# Mutations in a minibinder against a YCII-related protein

The target is a YCII-related domain-containing protein from Bradyrhizobium.

Target sequence: MAVLLVMDHTGDTRQHFDPNDSEQLAWANAHFNELTADGYTAAVRRSSGEAALIRTLDPTADETLFYPRLVGG

Starting binder sequence: SPPRRVYEAGVKFLENTSPEELRENFEHNIDAWQIVFEIAIKQYADDPKAVAEFKKLLEELKKRGRKIYERRMKAWEASQ

Structure prediction before any mutation:
């Protein structure tokens, strides 16, 4: 199981999906694109321990974090 | 300031998430906010003052977050 964790000023939402199930993976990809189109930043923690921005869903990531744009110019 | 803005967003998140989510996932949520701070630190790598402030405010968020957790869980238990 993997999770999309959406964080904003109202709290968080955890949305689980099985990346080995093609329908759930398709849903997760669509949801990823919907969130990033709505202005959320997507990030993961790599196996190295490094936090990294991602532009497409990584189906091997156990957790993908979404948060609104908090920094900018 | 960007560091203060990210810190305040973290505080607001911890104050507003449901009591059930807070109890079950507090440590996970703190790690999630650490990811947000680490990403911001990379974005501001050329500004040592901003980096230092992000690092300071991350530690402040962890301290304040535990206080928020304790306060909210005591209140929630009293209401059960």
């Amino acid at each position: 199981m993997a999770v999309l964790l959406v964080m904003d000023h109202t709290g968080d939402t955890r949305q689980h999906f099985d990346p080995n199930d093609s329908e759930q993976l398709a849903w997760a990809n669509a949801h990823f694109n919907e969130l990033t189109a709505d202005g959320y930043t997507a990030a993961v923690r790599r196996s190295s321990g490094e936090a990294a921005l991602i532009r497409t869903l990584d189906p091997t990531a156990d957790e993908t974090l979404f948060y609104p744009r908090l920094v900018g110019g | 300031s960007p560091p203060r803005r990210v810190y305040e967003a973290g505080v607001k998140f911890l104050e507003n998430t449901s009591p059930e989510e807070l109890r079950e996932n507090f440590e996970h949520n703190i790690d999630a906010w650490q990811i947000v701070f680490e990403i911001a630190i990379k974005q501001y790598a050329d500004d040592p003052k901003a980096v230092a402030e992000f690092k300071k405010l991350l530690e402040e968020l962890k301290k304040r977050g535990r206080k928020i957790y304790e306060r909210r869980m005591k209140a929630w238990e009293a209401s059960q």

All structures and binding effects described here are computed predictions, not measurements.

## The binder's N-terminus and second helix

Step 1. If we introduce P2S in helix 1, predicted binding holds about steady. Serine rests against target Val71 as proline does, suggesting that the ring is dispensable. The starting design is retained.

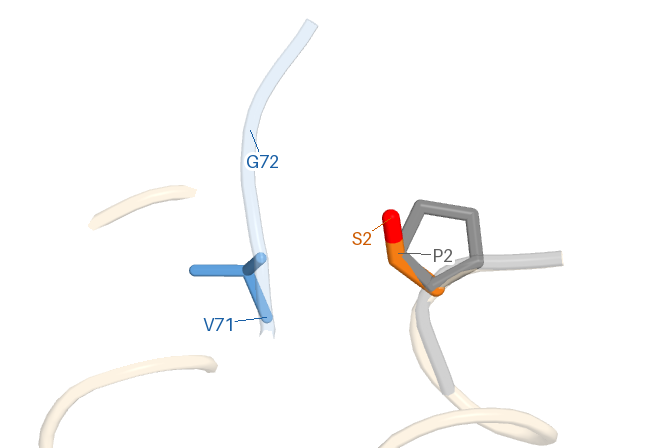
P2S beside target Val71 and Gly72, with the old side chain gray, the new one orange and target residues blue. Throughout, dashed lines are the polar contacts of just the one model drawn; some don't hold up in repeat predictions, and the text doesn't count them.

Step 2. H28K, in helix 2, seems to enhance predicted affinity greatly. Histidine only grazes target Arg14 and Glu63, lysine grazes Arg14 alone, and binder Asp31 loses its salt bridge to target Arg45. These contacts do not explain the gain. H28K is carried forward.

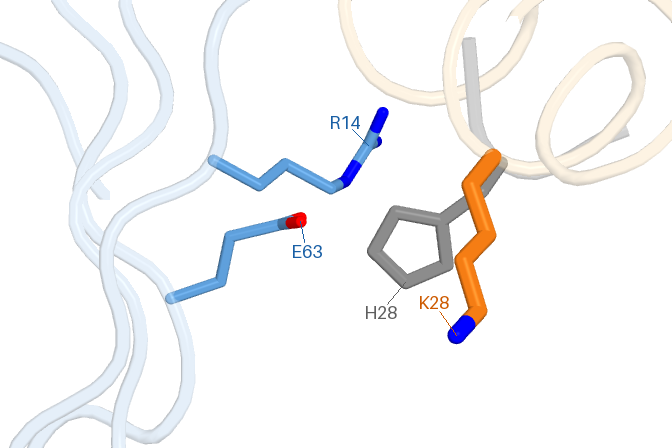
H28K near target Arg14 and Glu63.

## Around target Met7, Asp12 and Arg14

Step 3. A32N and Y44N, both in helix 2, come next, and predicted affinity worsens. Asn32 keeps alanine's contact with target Met7, adds Leu65 and hydrogen-bonds to Glu63, while binder Asn44 lets go of target Val71. Hydrogen bonds to target Leu70 and Arg14 also disappear, perhaps outweighing the additions. Neither mutation is kept.

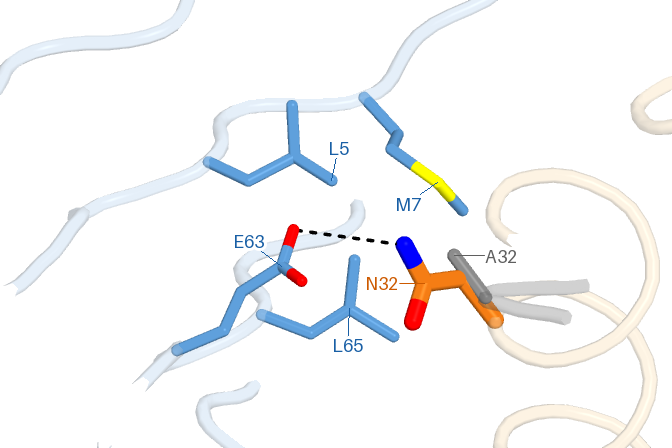
A32N among target Leu5, Met7, Glu63 and Leu65.

Step 4. Predicted affinity after K12A and A32K is reduced. In helix 1, Ala12 largely withdraws from target His9. Binder Lys32 forms a salt bridge with target Asp12 but brings its charge close to Arg14, where repulsion or crowding may offset the benefit. Both are dropped.

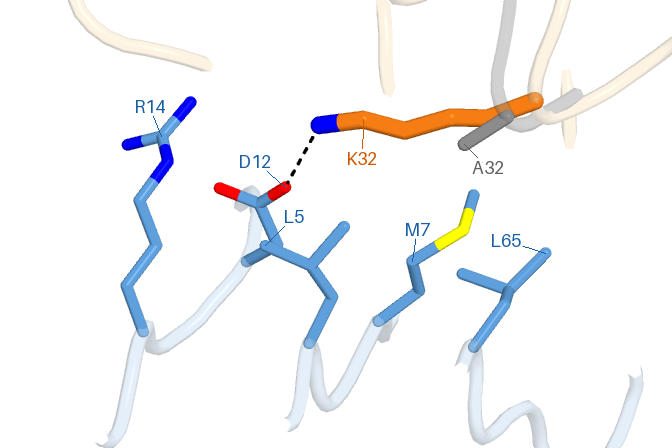
A32K with target Met7, Asp12, Arg14 and Leu65.

Step 5. If we introduce N29T and W33F in helix 2, the prediction is much looser binding. Threonine loses asparagine's hydrogen bonds to target Asp12 and Arg14. Tryptophan spans target Met7 and Leu70, whereas the smaller phenylalanine reaches only Met7. Either loss could matter, and the pair is discarded.

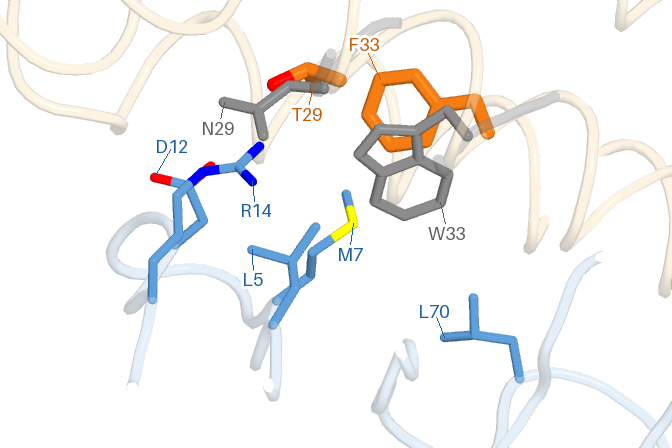
N29T and W33F facing target Met7, Asp12, Arg14 and Leu70.

Step 6. N29H with I35E appears to diminish predicted affinity sharply, and neither is kept. The variant cannot be placed reliably, so its contacts are unknown. Histidine may disrupt the hydrogen bonds of binder Asn29, and charged glutamate may poorly replace an isoleucine lying against target Arg45, Ala51 and Leu65.

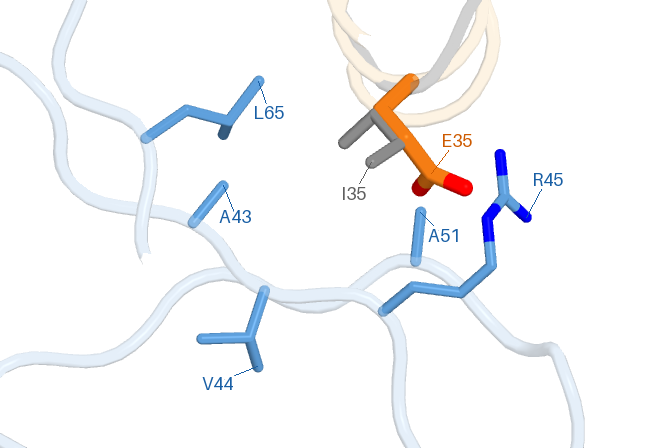
I35E laid onto the earlier design's pose, near target Arg45, Ala51 and Leu65.

Step 7. The mutations are F13H in helix 1 and K42H in helix 2, and computed affinity falls. His13 stays against target Met7 and Gly11 and hydrogen-bonds to Asp12, but binder Thr17 loses its own bond there. Binder His42 forfeits lysine's salt bridge to target Glu50 and hydrogen bond to the Ala51 backbone, plausibly because it is shorter and mostly neutral. Both are set aside.

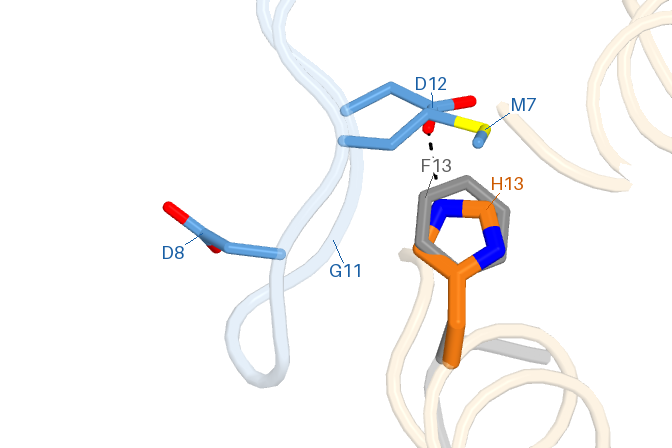
F13H beside target Met7, Gly11 and Asp12.

## The target's loops and flanking strands

Step 8. Modelled affinity after Y44L is lower. Leucine and tyrosine both lie against target Val71, so the contacts leave the decline unexplained. The binder keeps Tyr44.

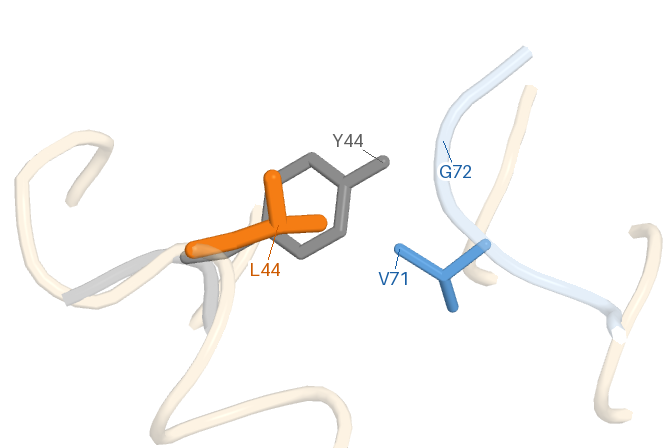
Y44L next to target Val71 and Gly72.

Step 9. If we introduce F13Y and W33F, we expect looser binding. Tyrosine preserves the ring's packing and adds a hydrogen bond to target Asp12, but binder Asn16 and Thr17 lose theirs to target His9 and Asp12. Binder Phe33 again misses target Leu70. The effects cannot be separated, and neither mutation is kept.

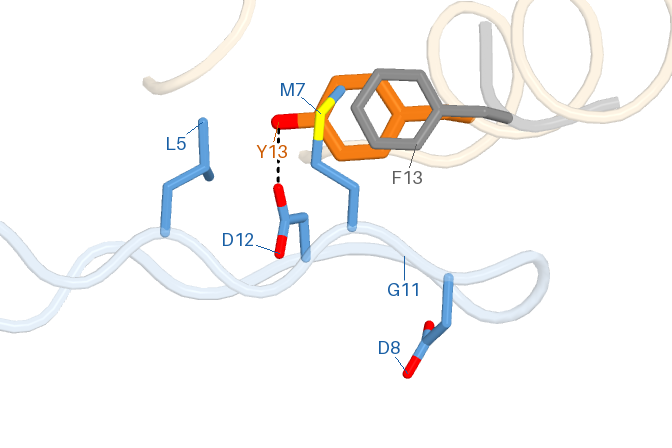
F13Y with target Met7, Asp8, Gly11 and Asp12.

Step 10. E38Y with K42Q, in helix 2, seems to weaken predicted affinity greatly. The neutral replacements remove salt bridges to target Arg45 and Glu50, although glutamine still bonds to the target's Ala51 backbone. Charge pairing along these strands probably matters. Both are discarded.

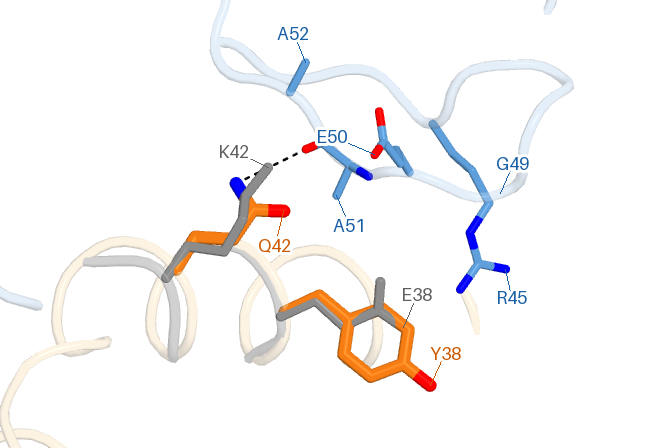
E38Y and K42Q opposite target Arg45, Glu50 and Ala51.

Step 11. Next are V6Y in helix 1 and D31S in helix 2, and predicted affinity improves. Tyrosine, like valine, sits on target Leu70 and may cover it more fully. Serine gives up aspartate's marginal contact with target Arg45. Binder Arg5 loses its hydrogen bond to target Leu70, and binder Tyr44 leaves target Val71, so neither contact appears essential. Credit cannot be divided, and both mutations join the best design so far.

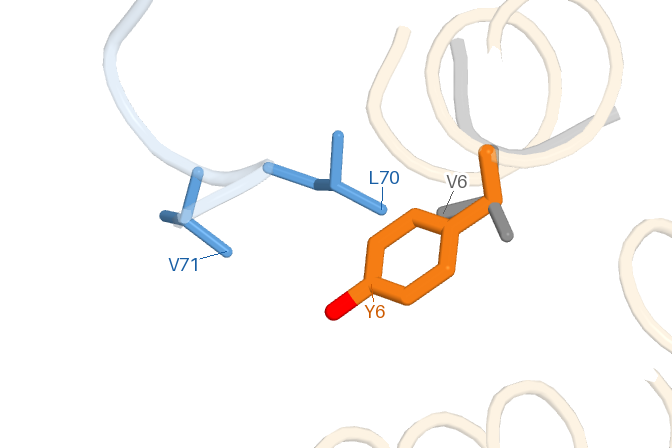
V6Y beside target Leu70 and Val71.

## The nonpolar face of helix 2

Step 12. Computed affinity after T17Q and I39F is reduced. In the binder's loop, Gln17 loses threonine's hydrogen bond to target Asp12, and the nearby bond to target His9 also goes. Binder Phe39 meets target Ala51, Ala52 and Leu53 just as isoleucine does, so its bulk gains no new partner. Neither is kept.

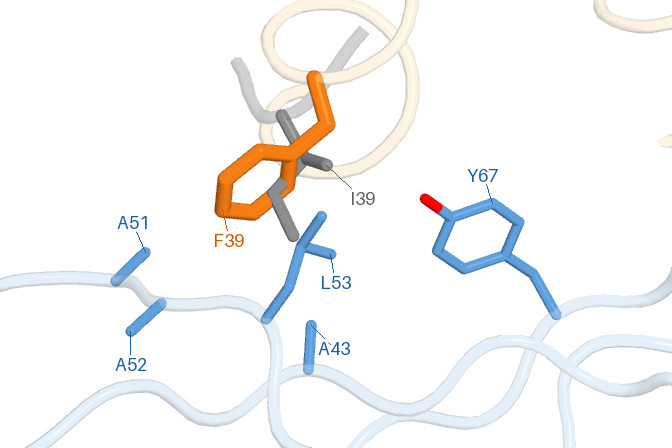
I39F against target Ala51, Ala52 and Leu53.

Step 13. If we introduce A32L alone, modelled binding becomes much looser. Leucine touches target Met7 and Leu65, as alanine does, but binder Asn16 and Thr17 lose their hydrogen bonds. The larger side chain probably disturbs a close fit, consistent with the asparagine and lysine variants here. The binder keeps Ala32.

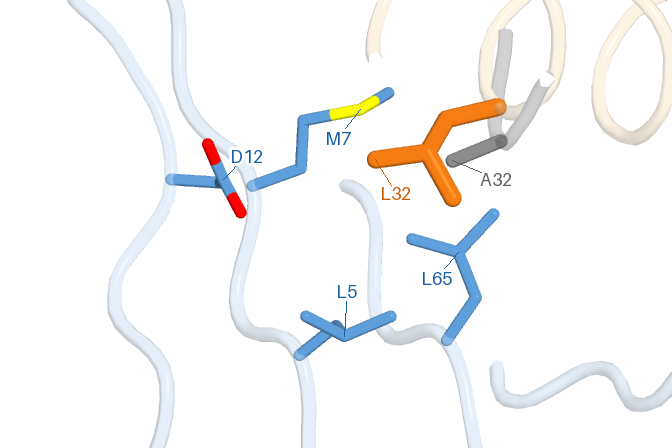
A32L among target Leu5, Met7, Asp12 and Leu65.

Step 14. V36I with I39T appears to diminish predicted affinity sharply. Ile36 adds target Leu65 to valine's contact with Tyr67. Binder Thr39 keeps isoleucine's partners and hydrogen-bonds to target Tyr67, while binder Thr17 loses its bond to target Asp12. Extra bulk or a hydroxyl in nonpolar surroundings could be responsible. Both are dropped.

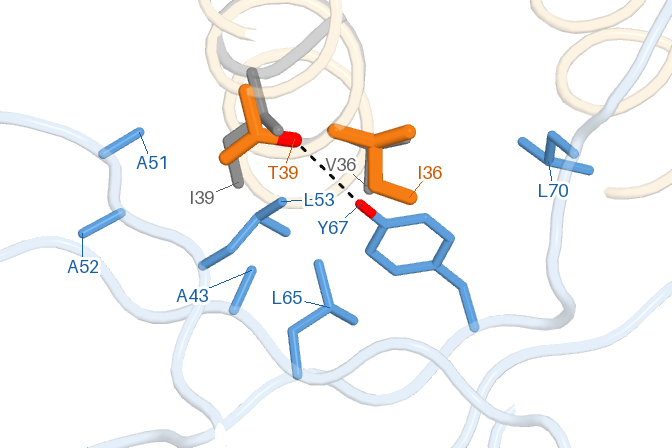
V36I and I39T near target Ala51, Leu53, Leu65 and Tyr67.

Step 15. K28Q and I35Y follow, and predicted affinity worsens. Glutamine skims target Arg14 much as lysine does, and tyrosine retains isoleucine's contacts with target Arg45, Ala51 and Leu65. Farther away, binder Phe13 shifts off target Gly11 and Asp12. The larger ring or the lost charge may alter how the binder sits. Neither is kept.

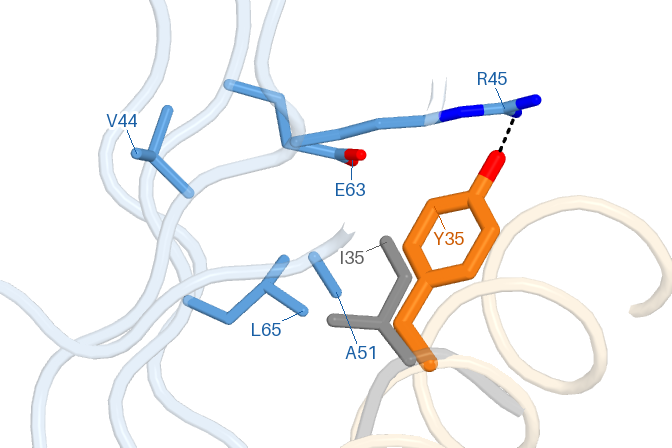
I35Y with target Arg45, Ala51, Glu63 and Leu65.

## The target's His9 loop and the strands under helix 2

Step 16. Predicted affinity after R5K and N16H, in helix 1, is essentially unchanged. Lysine, like arginine, only brushes target Leu70. Histidine preserves asparagine's hydrogen bond to the target's His9 backbone and its contact with Thr10, which may explain the tolerance. The best design so far stands.

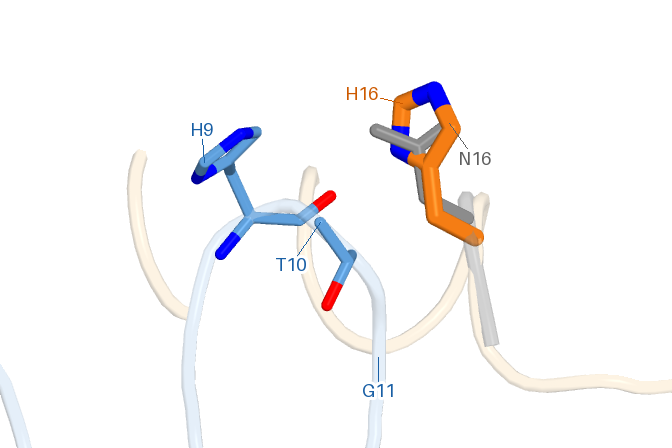
N16H beside target His9, Thr10 and Gly11.

Step 17. If we introduce I39V, predicted binding stays about level. Valine still covers target Ala51, Ala52 and Leu53, suggesting that a smaller branched hydrophobic residue suffices. The binder retains Ile39.

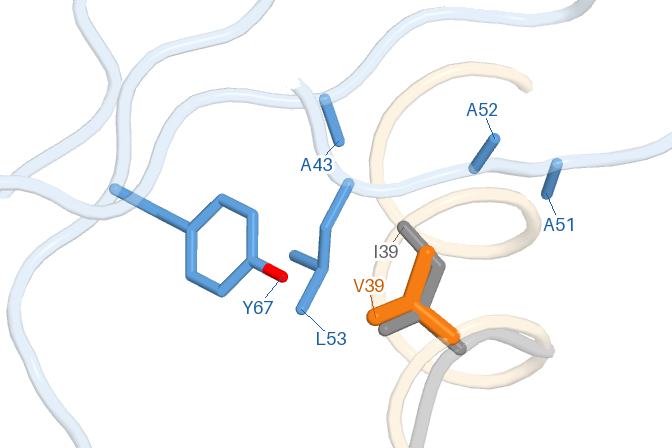
I39V facing target Ala51, Ala52 and Leu53.

Step 18. K12T with I35V seems to enhance predicted affinity. Both smaller residues keep their partners: target His9 for threonine, and target Arg45, Ala51 and Leu65 for valine. Binder Thr17 now bonds to the backbone of target Asp12, and binder Val36 reaches target Met7, although binder Glu21 loses its salt bridge to target Arg14. The pair may allow a closer fit, and both are carried forward.

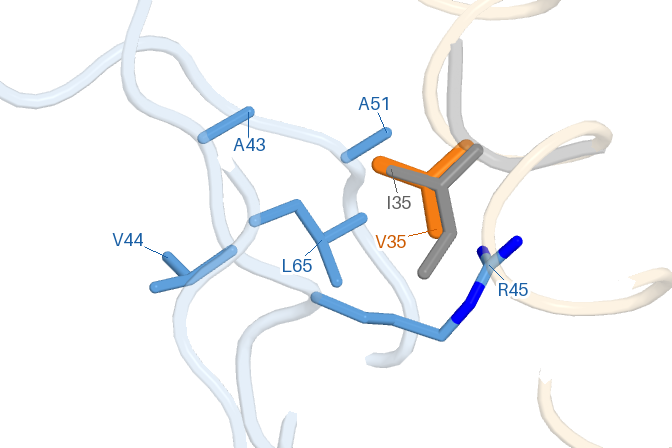
I35V among target Arg45, Ala51 and Leu65.

Step 19. The mutations are A9G and K28Y, and computed affinity worsens greatly. Glycine loses alanine's packing against target Leu70 and may destabilize helix 1. Tyrosine engages target Arg14 more than lysine does and hydrogen-bonds to Glu63, but the binder docks differently, which limits any local explanation. Neither is kept.

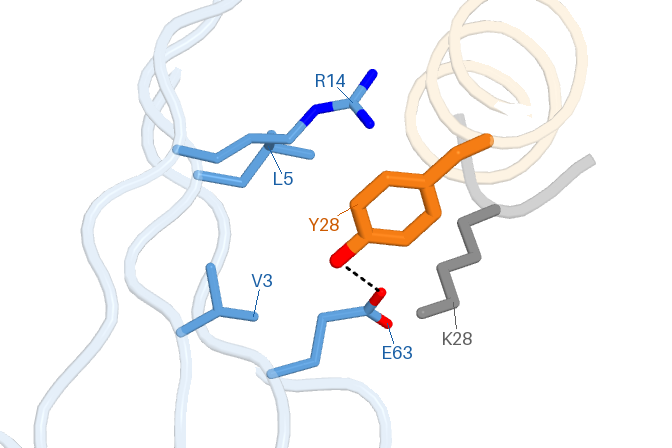
K28Y near target Val3, Leu5, Arg14 and Glu63.

## The whole interface

The best design overall comes from step 18 and carries V6Y, K12T, H28K, D31S and I35V. It is predicted to bind far better than the starting design, with a confidently modelled interface.

Final binder sequence: SPPRRYYEAGVTFLENTSPEELRENFEKNISAWQVVFEIAIKQYADDPKAVAEFKKLLEELKKRGRKIYERRMKAWEASQ

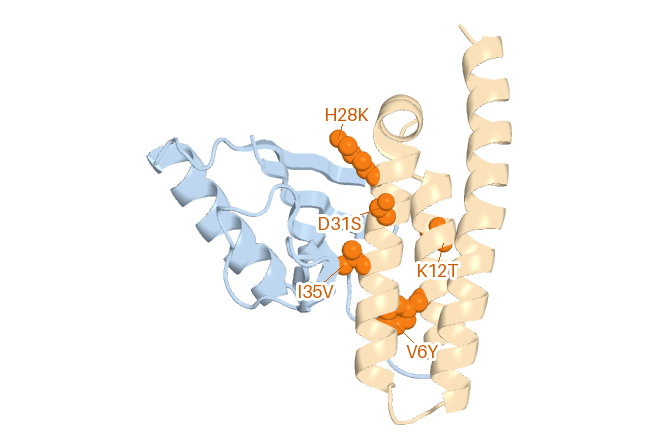
The final complex, with the target pale blue, the binder pale orange and side chains that differ from the start as orange spheres.

The predictions favor a compact nonpolar face on binder helix 2: alanine at 32, valine at 35 and 36, and isoleucine or valine at 39. These cover target Met7, Leu65, Tyr67 and the Ala51 to Leu53 strand. Beside them, binder Tyr6, Ala9, Phe13 and Trp33 supply nonpolar surface for target Leu70 and Met7.

The favored polar groups are hydrogen-bonding side chains at binder positions 16, 17 and 29, facing target His9, Asp12 and Arg14, along with binder Glu38 and Lys42 opposite target Arg45 and Glu50. Lysine is strongly favored over histidine at binder position 28, for no evident structural reason. Many of the other preferences rest on paired mutations and are less certain.

The predictions argue against enlarging binder Ala32 and, more tentatively, against bulky or polar residues at 35 and 39, shrinking Trp33, or neutralizing positions 38 and 42. They give little reason to add a new hydrogen bond or salt bridge at the expense of the existing fit.